Reading a nanobody interface on a Streptomyces zinc-finger protein

The target is a zinc-finger domain-containing protein from Streptomyces, possibly just one domain of it, and the binding site lies on its helices.

Target sequence: MPCTRYRTAITAHIEGDPLPQGVTEEELVTHLTACPDCTRWSKRLRALREATDDLLRRRRSGAPAKPV

Starting nanobody: QVQLVESGGRLVQTGGSLRLSCAASGDTSGIISDGWFRQAPGKEREFVAAITIIGGGTYYADSVAGRFTISRDNAKNTVALQMNSLKPEDTAIYYCAALALSKHSDFLLYWGQGTQVTVSS

The two are predicted to dock like this:
Amino acid sequence: MPCTRYRTAITAHIEGDPLPQGVTEEELVTHLTACPDCTRWSKRLRALREATDDLLRRRRSGAPAKPV
Amino acid sequence: QVQLVESGGRLVQTGGSLRLSCAASGDTSGIISDGWFRQAPGKEREFVAAITIIGGGTYYADSVAGRFTISRDNAKNTVALQMNSLKPEDTAIYYCAALALSKHSDFLLYWGQGTQVTVSS
């Protein structure tokens, strides 16, 4: 289940949260280099988050929106 | 954008050696890791080796460990794969890859077009 562990780390990276205990940045970078599926997955997750944030920002002019 | 160009693939005999090279050009400032993959006919593309720019850590697939060495020249933005003790099962198209971190903190993986390595028995 190595991909599952690194997908959790990718989610933390995208959220701006600390990496999960036991996963270093070098390990994450190595996995992303070695696993194109996880790299592709990270890009799709980032794009979805950006689209969601942009939509919520437009509806709440001047007010911060809570992330989901 | 990053462009990657591989070179050095050719026909060699079993037990021989070969050095592949990959030159990166374009907006290379975001590259954080390089790798090599290979794809034999009828098989899925598989990981061969990776090198991180910070720390210089190297990582290898079990099938090539001890025989292949990845290295990087940071000044020239080139990455190399030294292949020793070649076997017929090493026959494949070898692809260079570069992992970059964008200005928006996205991970982007760039690919070269490949270079053919053929190991004869």

The site includes the target's His13, a stretch from Glu25 to Pro36, and a further stretch carrying Lys43, Arg46 and Glu50. The binder meets it with three loops, CDR1 to CDR3, and part of its framework. Numbering runs sequentially along each chain rather than following an antibody scheme.

All structures and binding changes here are computed by a structure prediction model, not measured. Each variant carries swaps in the binder and is compared with the template, the best design so far.

What does L109N, in CDR3, do to binding?

Prediction: Little change is expected. Leu109 rests on the target's Pro36, whereas Asn109 rests on its Thr39, and the binder's Leu108 loses touch with target Lys43. The new contact may offset these losses. The template keeps leucine.

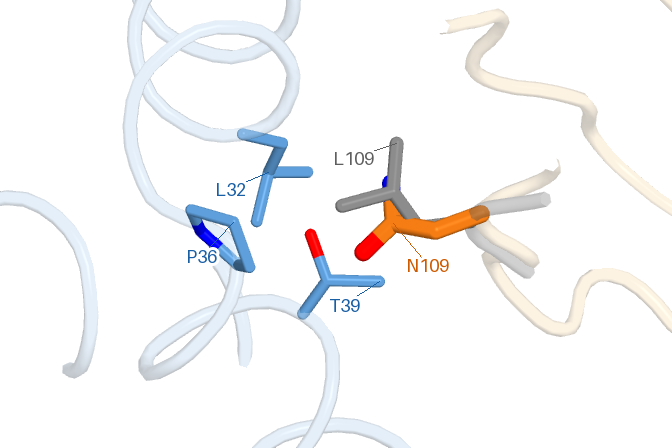
L109N near the target's Leu32, Pro36 and Thr39, with the old side chain gray, the new one orange and target residues blue. Dashes in these pictures mark polar contacts in a single prediction; a bond that most other predictions lack is treated as absent in the text.

How does D106I, in the same loop, fare?

Prediction: It is expected to hurt badly. Asp106 lies against the target's Arg46 and forms a salt bridge with it, although the like-charged target Glu50 is close. With isoleucine, the model cannot place the binder reliably. Pairing with the arginine probably matters more than relieving the repulsion, so aspartate stays.

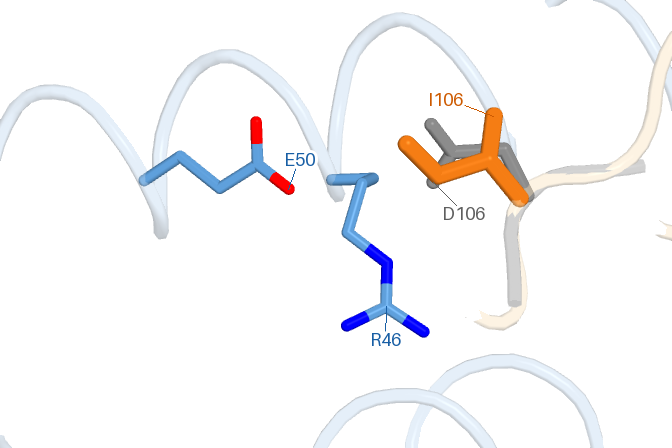
D106I laid onto the template's pose, with the target's Arg46 and Glu50.

What about H104R, also in CDR3?

Prediction: This variant is predicted to bind more tightly. His104 only grazes the target's Arg46. Arg104 makes a backbone hydrogen bond with that residue and a salt bridge with target Glu50, while the binder's Leu108 comes away from target Lys43. A long, positive side chain seems well suited to reaching the glutamate. This becomes the template.

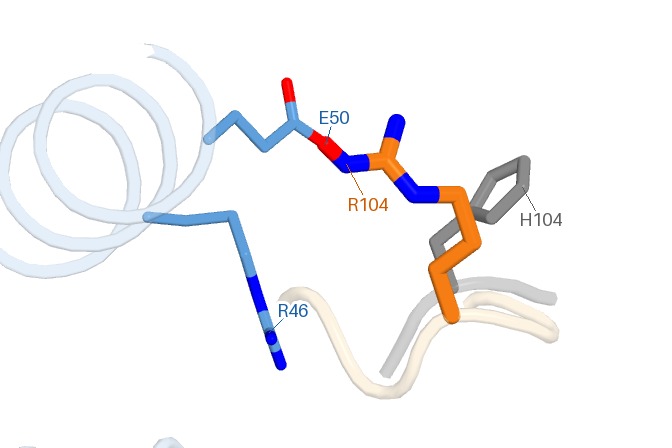
H104R beside the target's Arg46 and Glu50.

What follows from F107Y, which adds a hydroxyl to a CDR3 ring?

Prediction: Much weaker binding is predicted. Phe107 nestles against the target's His13 and Leu32, but the tyrosine version has no dependable pose. The spot may lack room for the hydroxyl, or a partner to hydrogen-bond with it. Phenylalanine stays.

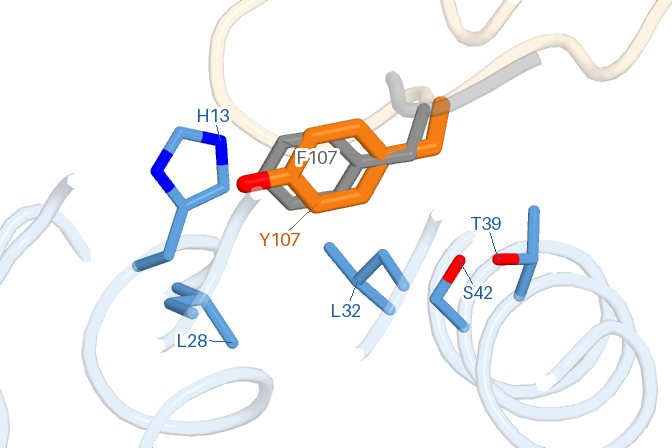
F107Y laid onto the template's pose, among the target's His13, Leu28, Leu32, Thr39 and Ser42.

How do I32V in CDR1 and G55N in CDR2 perform together?

Prediction: The pair is expected to hurt. Val32 touches the target's Val29 as isoleucine does, and Asn55 packs and hydrogen-bonds with target Glu26, which glycine hardly reaches. However, the binder's Arg104 loses its backbone bond to target Arg46. That loss or the smaller valine could be responsible, but the swaps cannot be judged separately. Neither is kept.

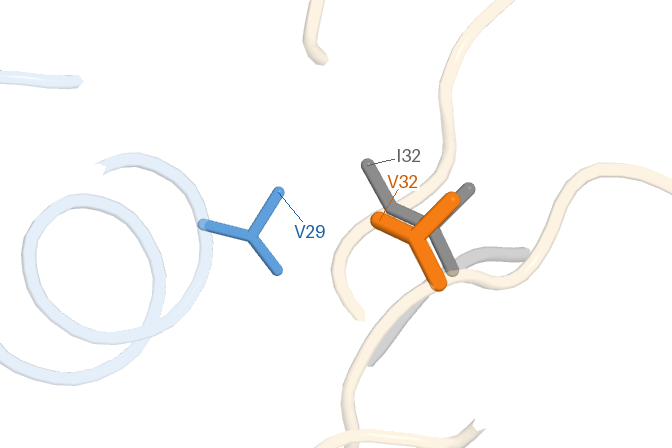
I32V next to the target's Val29.

What happens with R104K, one positive CDR3 residue for another?

Prediction: The variant is predicted to bind more weakly. Lysine retains both the backbone bond to the target's Arg46 and the salt bridge with its Glu50, so the contacts do not explain the drop. Arginine's broader charged group may pair better with glutamate, and it remains in the template.

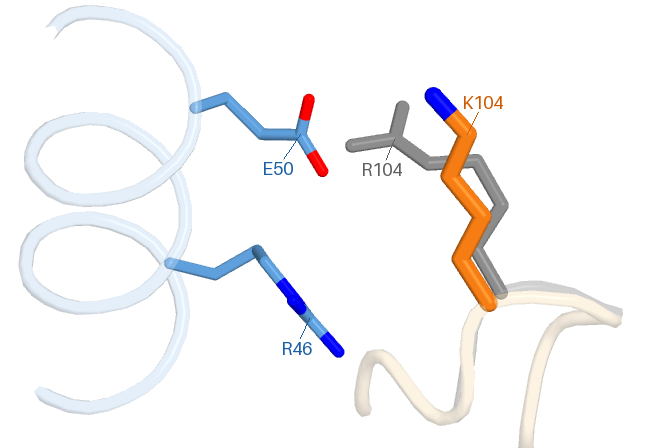
R104K with the target's Arg46 and Glu50.

What is the effect of S33T in CDR1?

Prediction: A large loss of binding is expected. The binder's Ser33 sits against the target's Thr33 and hydrogen-bonds to it, whereas the variant yields no trustworthy pose. Threonine still offers a hydroxyl, so its extra methyl probably crowds a close fit. Serine stays.

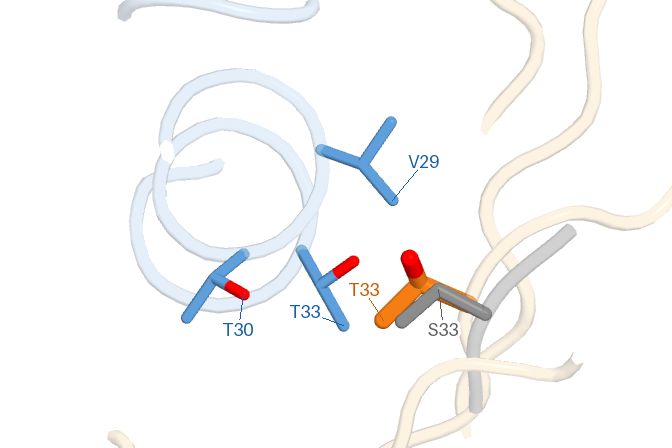
S33T laid onto the template's pose, facing the target's Val29, Thr30 and Thr33.

How does S105G in CDR3 turn out?

Prediction: The swap is expected to help. Serine and glycine both make backbone hydrogen bonds with the target's His13 and Arg46, and with glycine the binder's Leu108 regains target Lys43. Glycine's freer backbone may let the loop settle more comfortably. Gly105 joins Arg104 in the template.

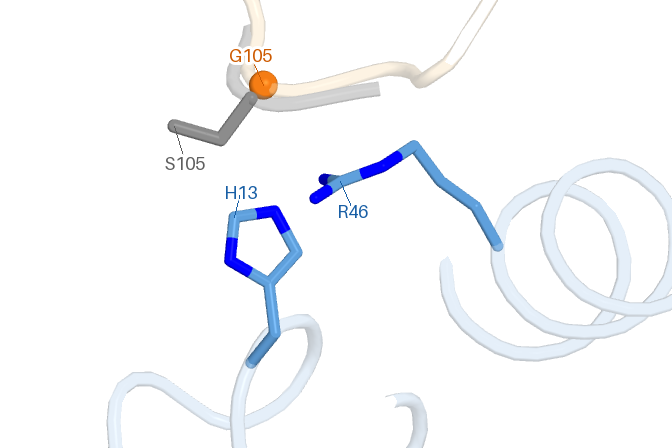
S105G with the target's His13 and Arg46.

What does D106E, a longer acid in CDR3, do?

Prediction: Binding is predicted to stay about level. Glu106 gives up aspartate's salt bridge with the target's Arg46 but lies against both that residue and target Lys43. A negative charge near these positive side chains may matter more than one exact pairing. The template retains aspartate.

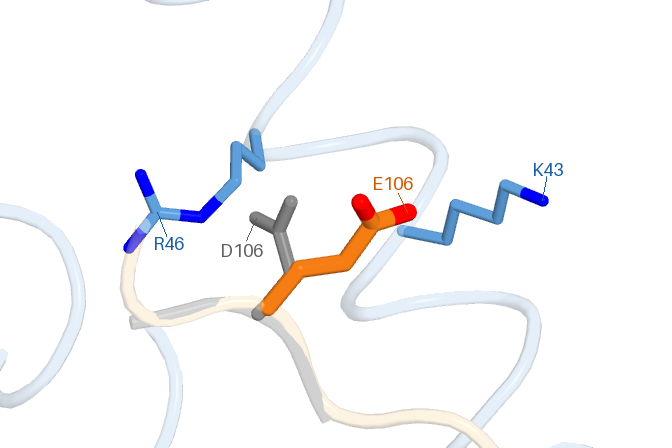
D106E near the target's Lys43 and Arg46.

And L108E, further along CDR3?

Prediction: No real difference is expected. Glu108 leans on the target's Lys43 as leucine does and adds a salt bridge to it. The cost of drawing charged groups out of water may cancel that gain. The swap is not adopted.

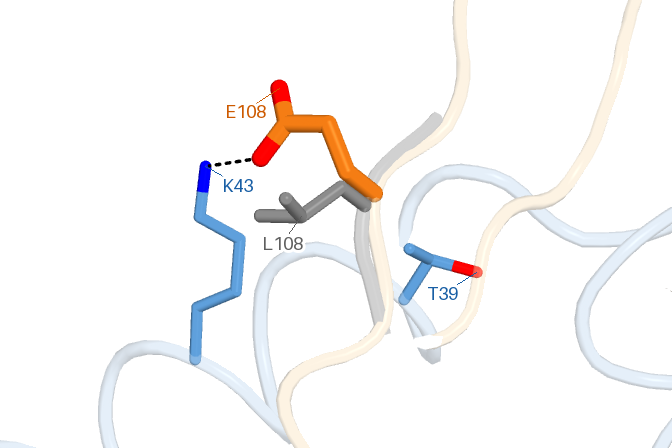
L108E beside the target's Thr39 and Lys43.

What about L108F at the same position?

Prediction: Tighter binding is predicted. Phenylalanine also rests on the target's Lys43, and the only new contact is an unfavorable approach of the binder's Arg104 to target Arg46. The contacts leave the gain unexplained, though a flat ring may cover the lysine's hydrocarbon stem better than leucine or glutamate can. Phe108 enters the template.

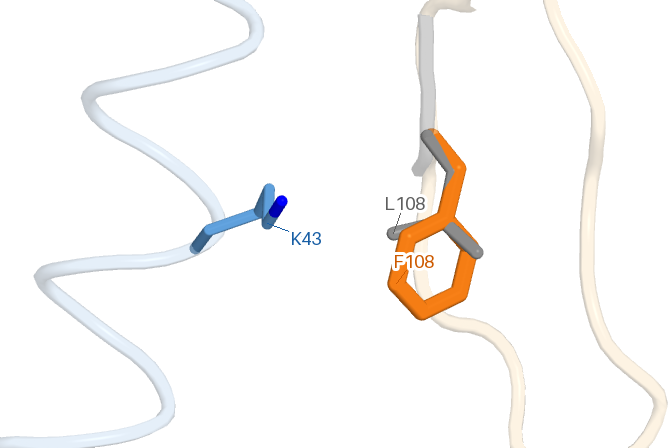
L108F against the target's Lys43.

How does the combination of S33G in CDR1 and K103Y in CDR3 fare?

Prediction: It is expected to weaken binding. Gly33 lacks serine's hydrogen bond to the target's Thr33 and only brushes that residue and Val29. Neither lysine nor tyrosine at binder position 103 holds a steady contact. The binder's Thr52 gains contact with target Val29 and Thr30, its Tyr59 reaches target Met1, and its Arg104 moves away from target Arg46. The missing hydrogen bond is a plausible but unproven cause. Both swaps are dropped.

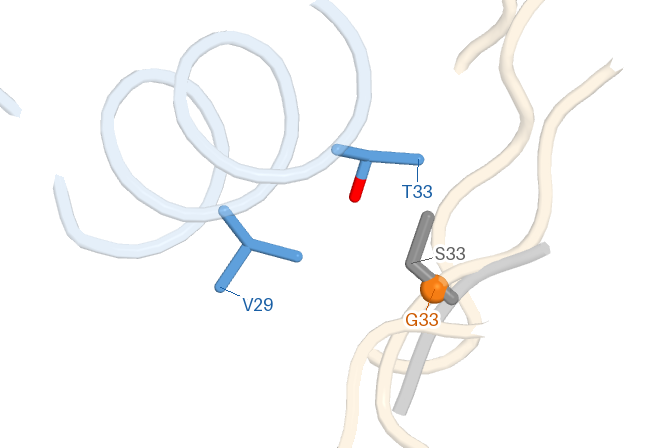
S33G opposite the target's Val29 and Thr33.

What comes of D106T in CDR3?

Prediction: This variant is predicted to bind far more weakly. Replacing the aspartate that bridges to the target's Arg46 again leaves the pose uncertain. Threonine and isoleucine are both uncharged and branched near the backbone, unlike the tolerated glutamate, so charge, shape or both may be at work. Aspartate stays.

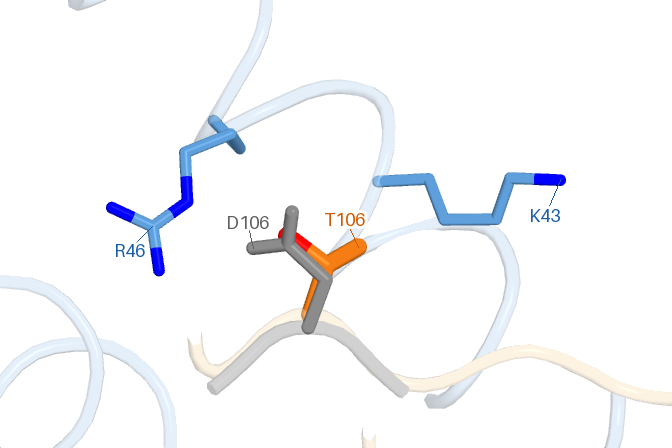
D106T laid onto the template's pose, with the target's Lys43 and Arg46.

What do D34N in CDR1 and I54K in CDR2 do together?

Prediction: They are expected to help. Asn34, like aspartate, scarcely touches the target's Thr33. Lys54 just reaches target Glu25, where isoleucine has no lasting contact. Such faint contacts explain little, but both swaps make the binder more positive, which may suit the target's Glu25 and Glu26. Neither can be credited alone, and both enter the template.

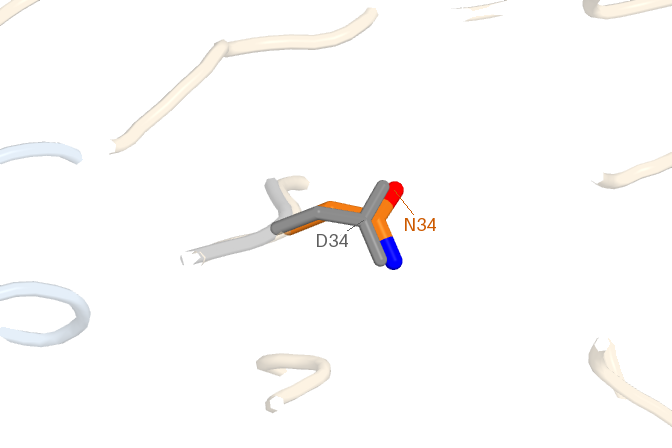
D34N, with no target residue close enough to be drawn.

How about I32W in CDR1 with G55R in CDR2?

Prediction: The pair is expected to hurt severely. Trp32 keeps isoleucine's contact with the target's Val29 and extends to its Glu25, while Arg55 presses on target Glu26, which glycine only skims. The binder's Lys54 gains a salt bridge with target Glu25, and its Arg104 leaves target Arg46. These changes look favorable and do not account for the result. Two bulky side chains may strain the fit, and neither is retained.

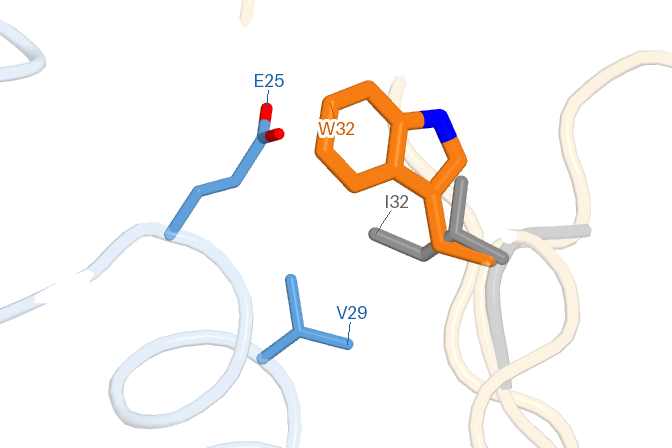
I32W beside the target's Glu25 and Val29.

What does G55Y in CDR2 do on its own?

Prediction: It is expected to leave binding much the same. Where glycine hardly meets the target's Glu26, tyrosine lies against Glu25 and Glu26 and hydrogen-bonds to Glu25. The binder's Lys54 also bridges to that glutamate. Added contacts here seem to bring little, and glycine stays.

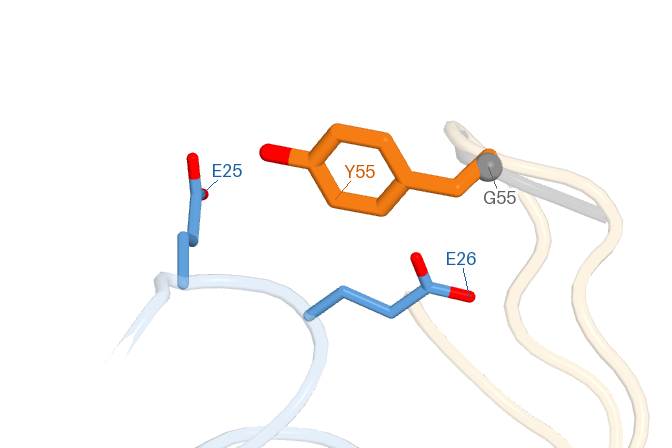
G55Y with the target's Glu25 and Glu26.

The best design overall carries D34N, I54K, H104R, S105G and L108F. It is predicted to bind far more tightly than the start, with a confidently modelled interface.

Final nanobody: QVQLVESGGRLVQTGGSLRLSCAASGDTSGIISNGWFRQAPGKEREFVAAITIKGGGTYYADSVAGRFTISRDNAKNTVALQMNSLKPEDTAIYYCAALALSKRGDFFLYWGQGTQVTVSS

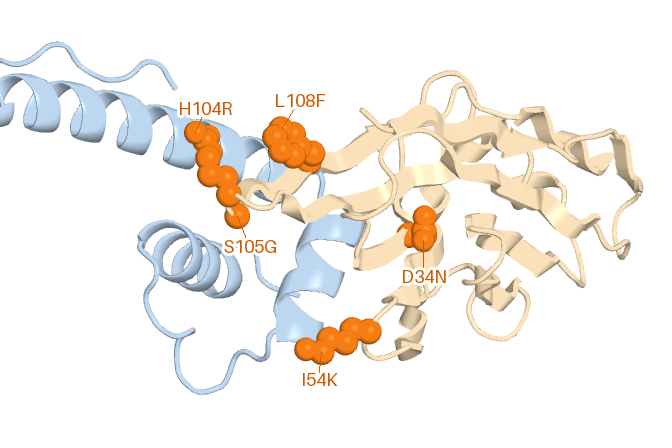
The whole final complex, with the target pale blue, the binder pale orange and side chains that differ from the start as orange spheres.

The predictions favor a CDR3 that matches the target's charges and fits it closely. That means Arg104 for the target's Glu50, a flexible Gly105 bonding through the backbone with target His13 and Arg46, and an acid at 106 beside target Arg46. They also favor two phenylalanines, Phe107 against the target's His13 and Leu32, and Phe108 along its Lys43.

Elsewhere, they favor the small hydroxyl of Ser33 facing the target's Thr33, Ile32 against target Val29, and Asn34 with Lys54 as a pair. The binder's Phe37, Phe47, Ala50, Tyr59, Leu99 and Trp111 pack along the target from Val29 to Pro36, and its Thr52 hydrogen-bonds to target Glu26, though none of these is varied here.

The predictions argue most strongly against uncharged, branched residues at binder position 106, tyrosine at 107, threonine at 33, and bulky residues at 32 and 55 together. Lysine is a weaker stand-in for Arg104, and extra polar contacts from positions 55 and 108 bring no clear predicted gain.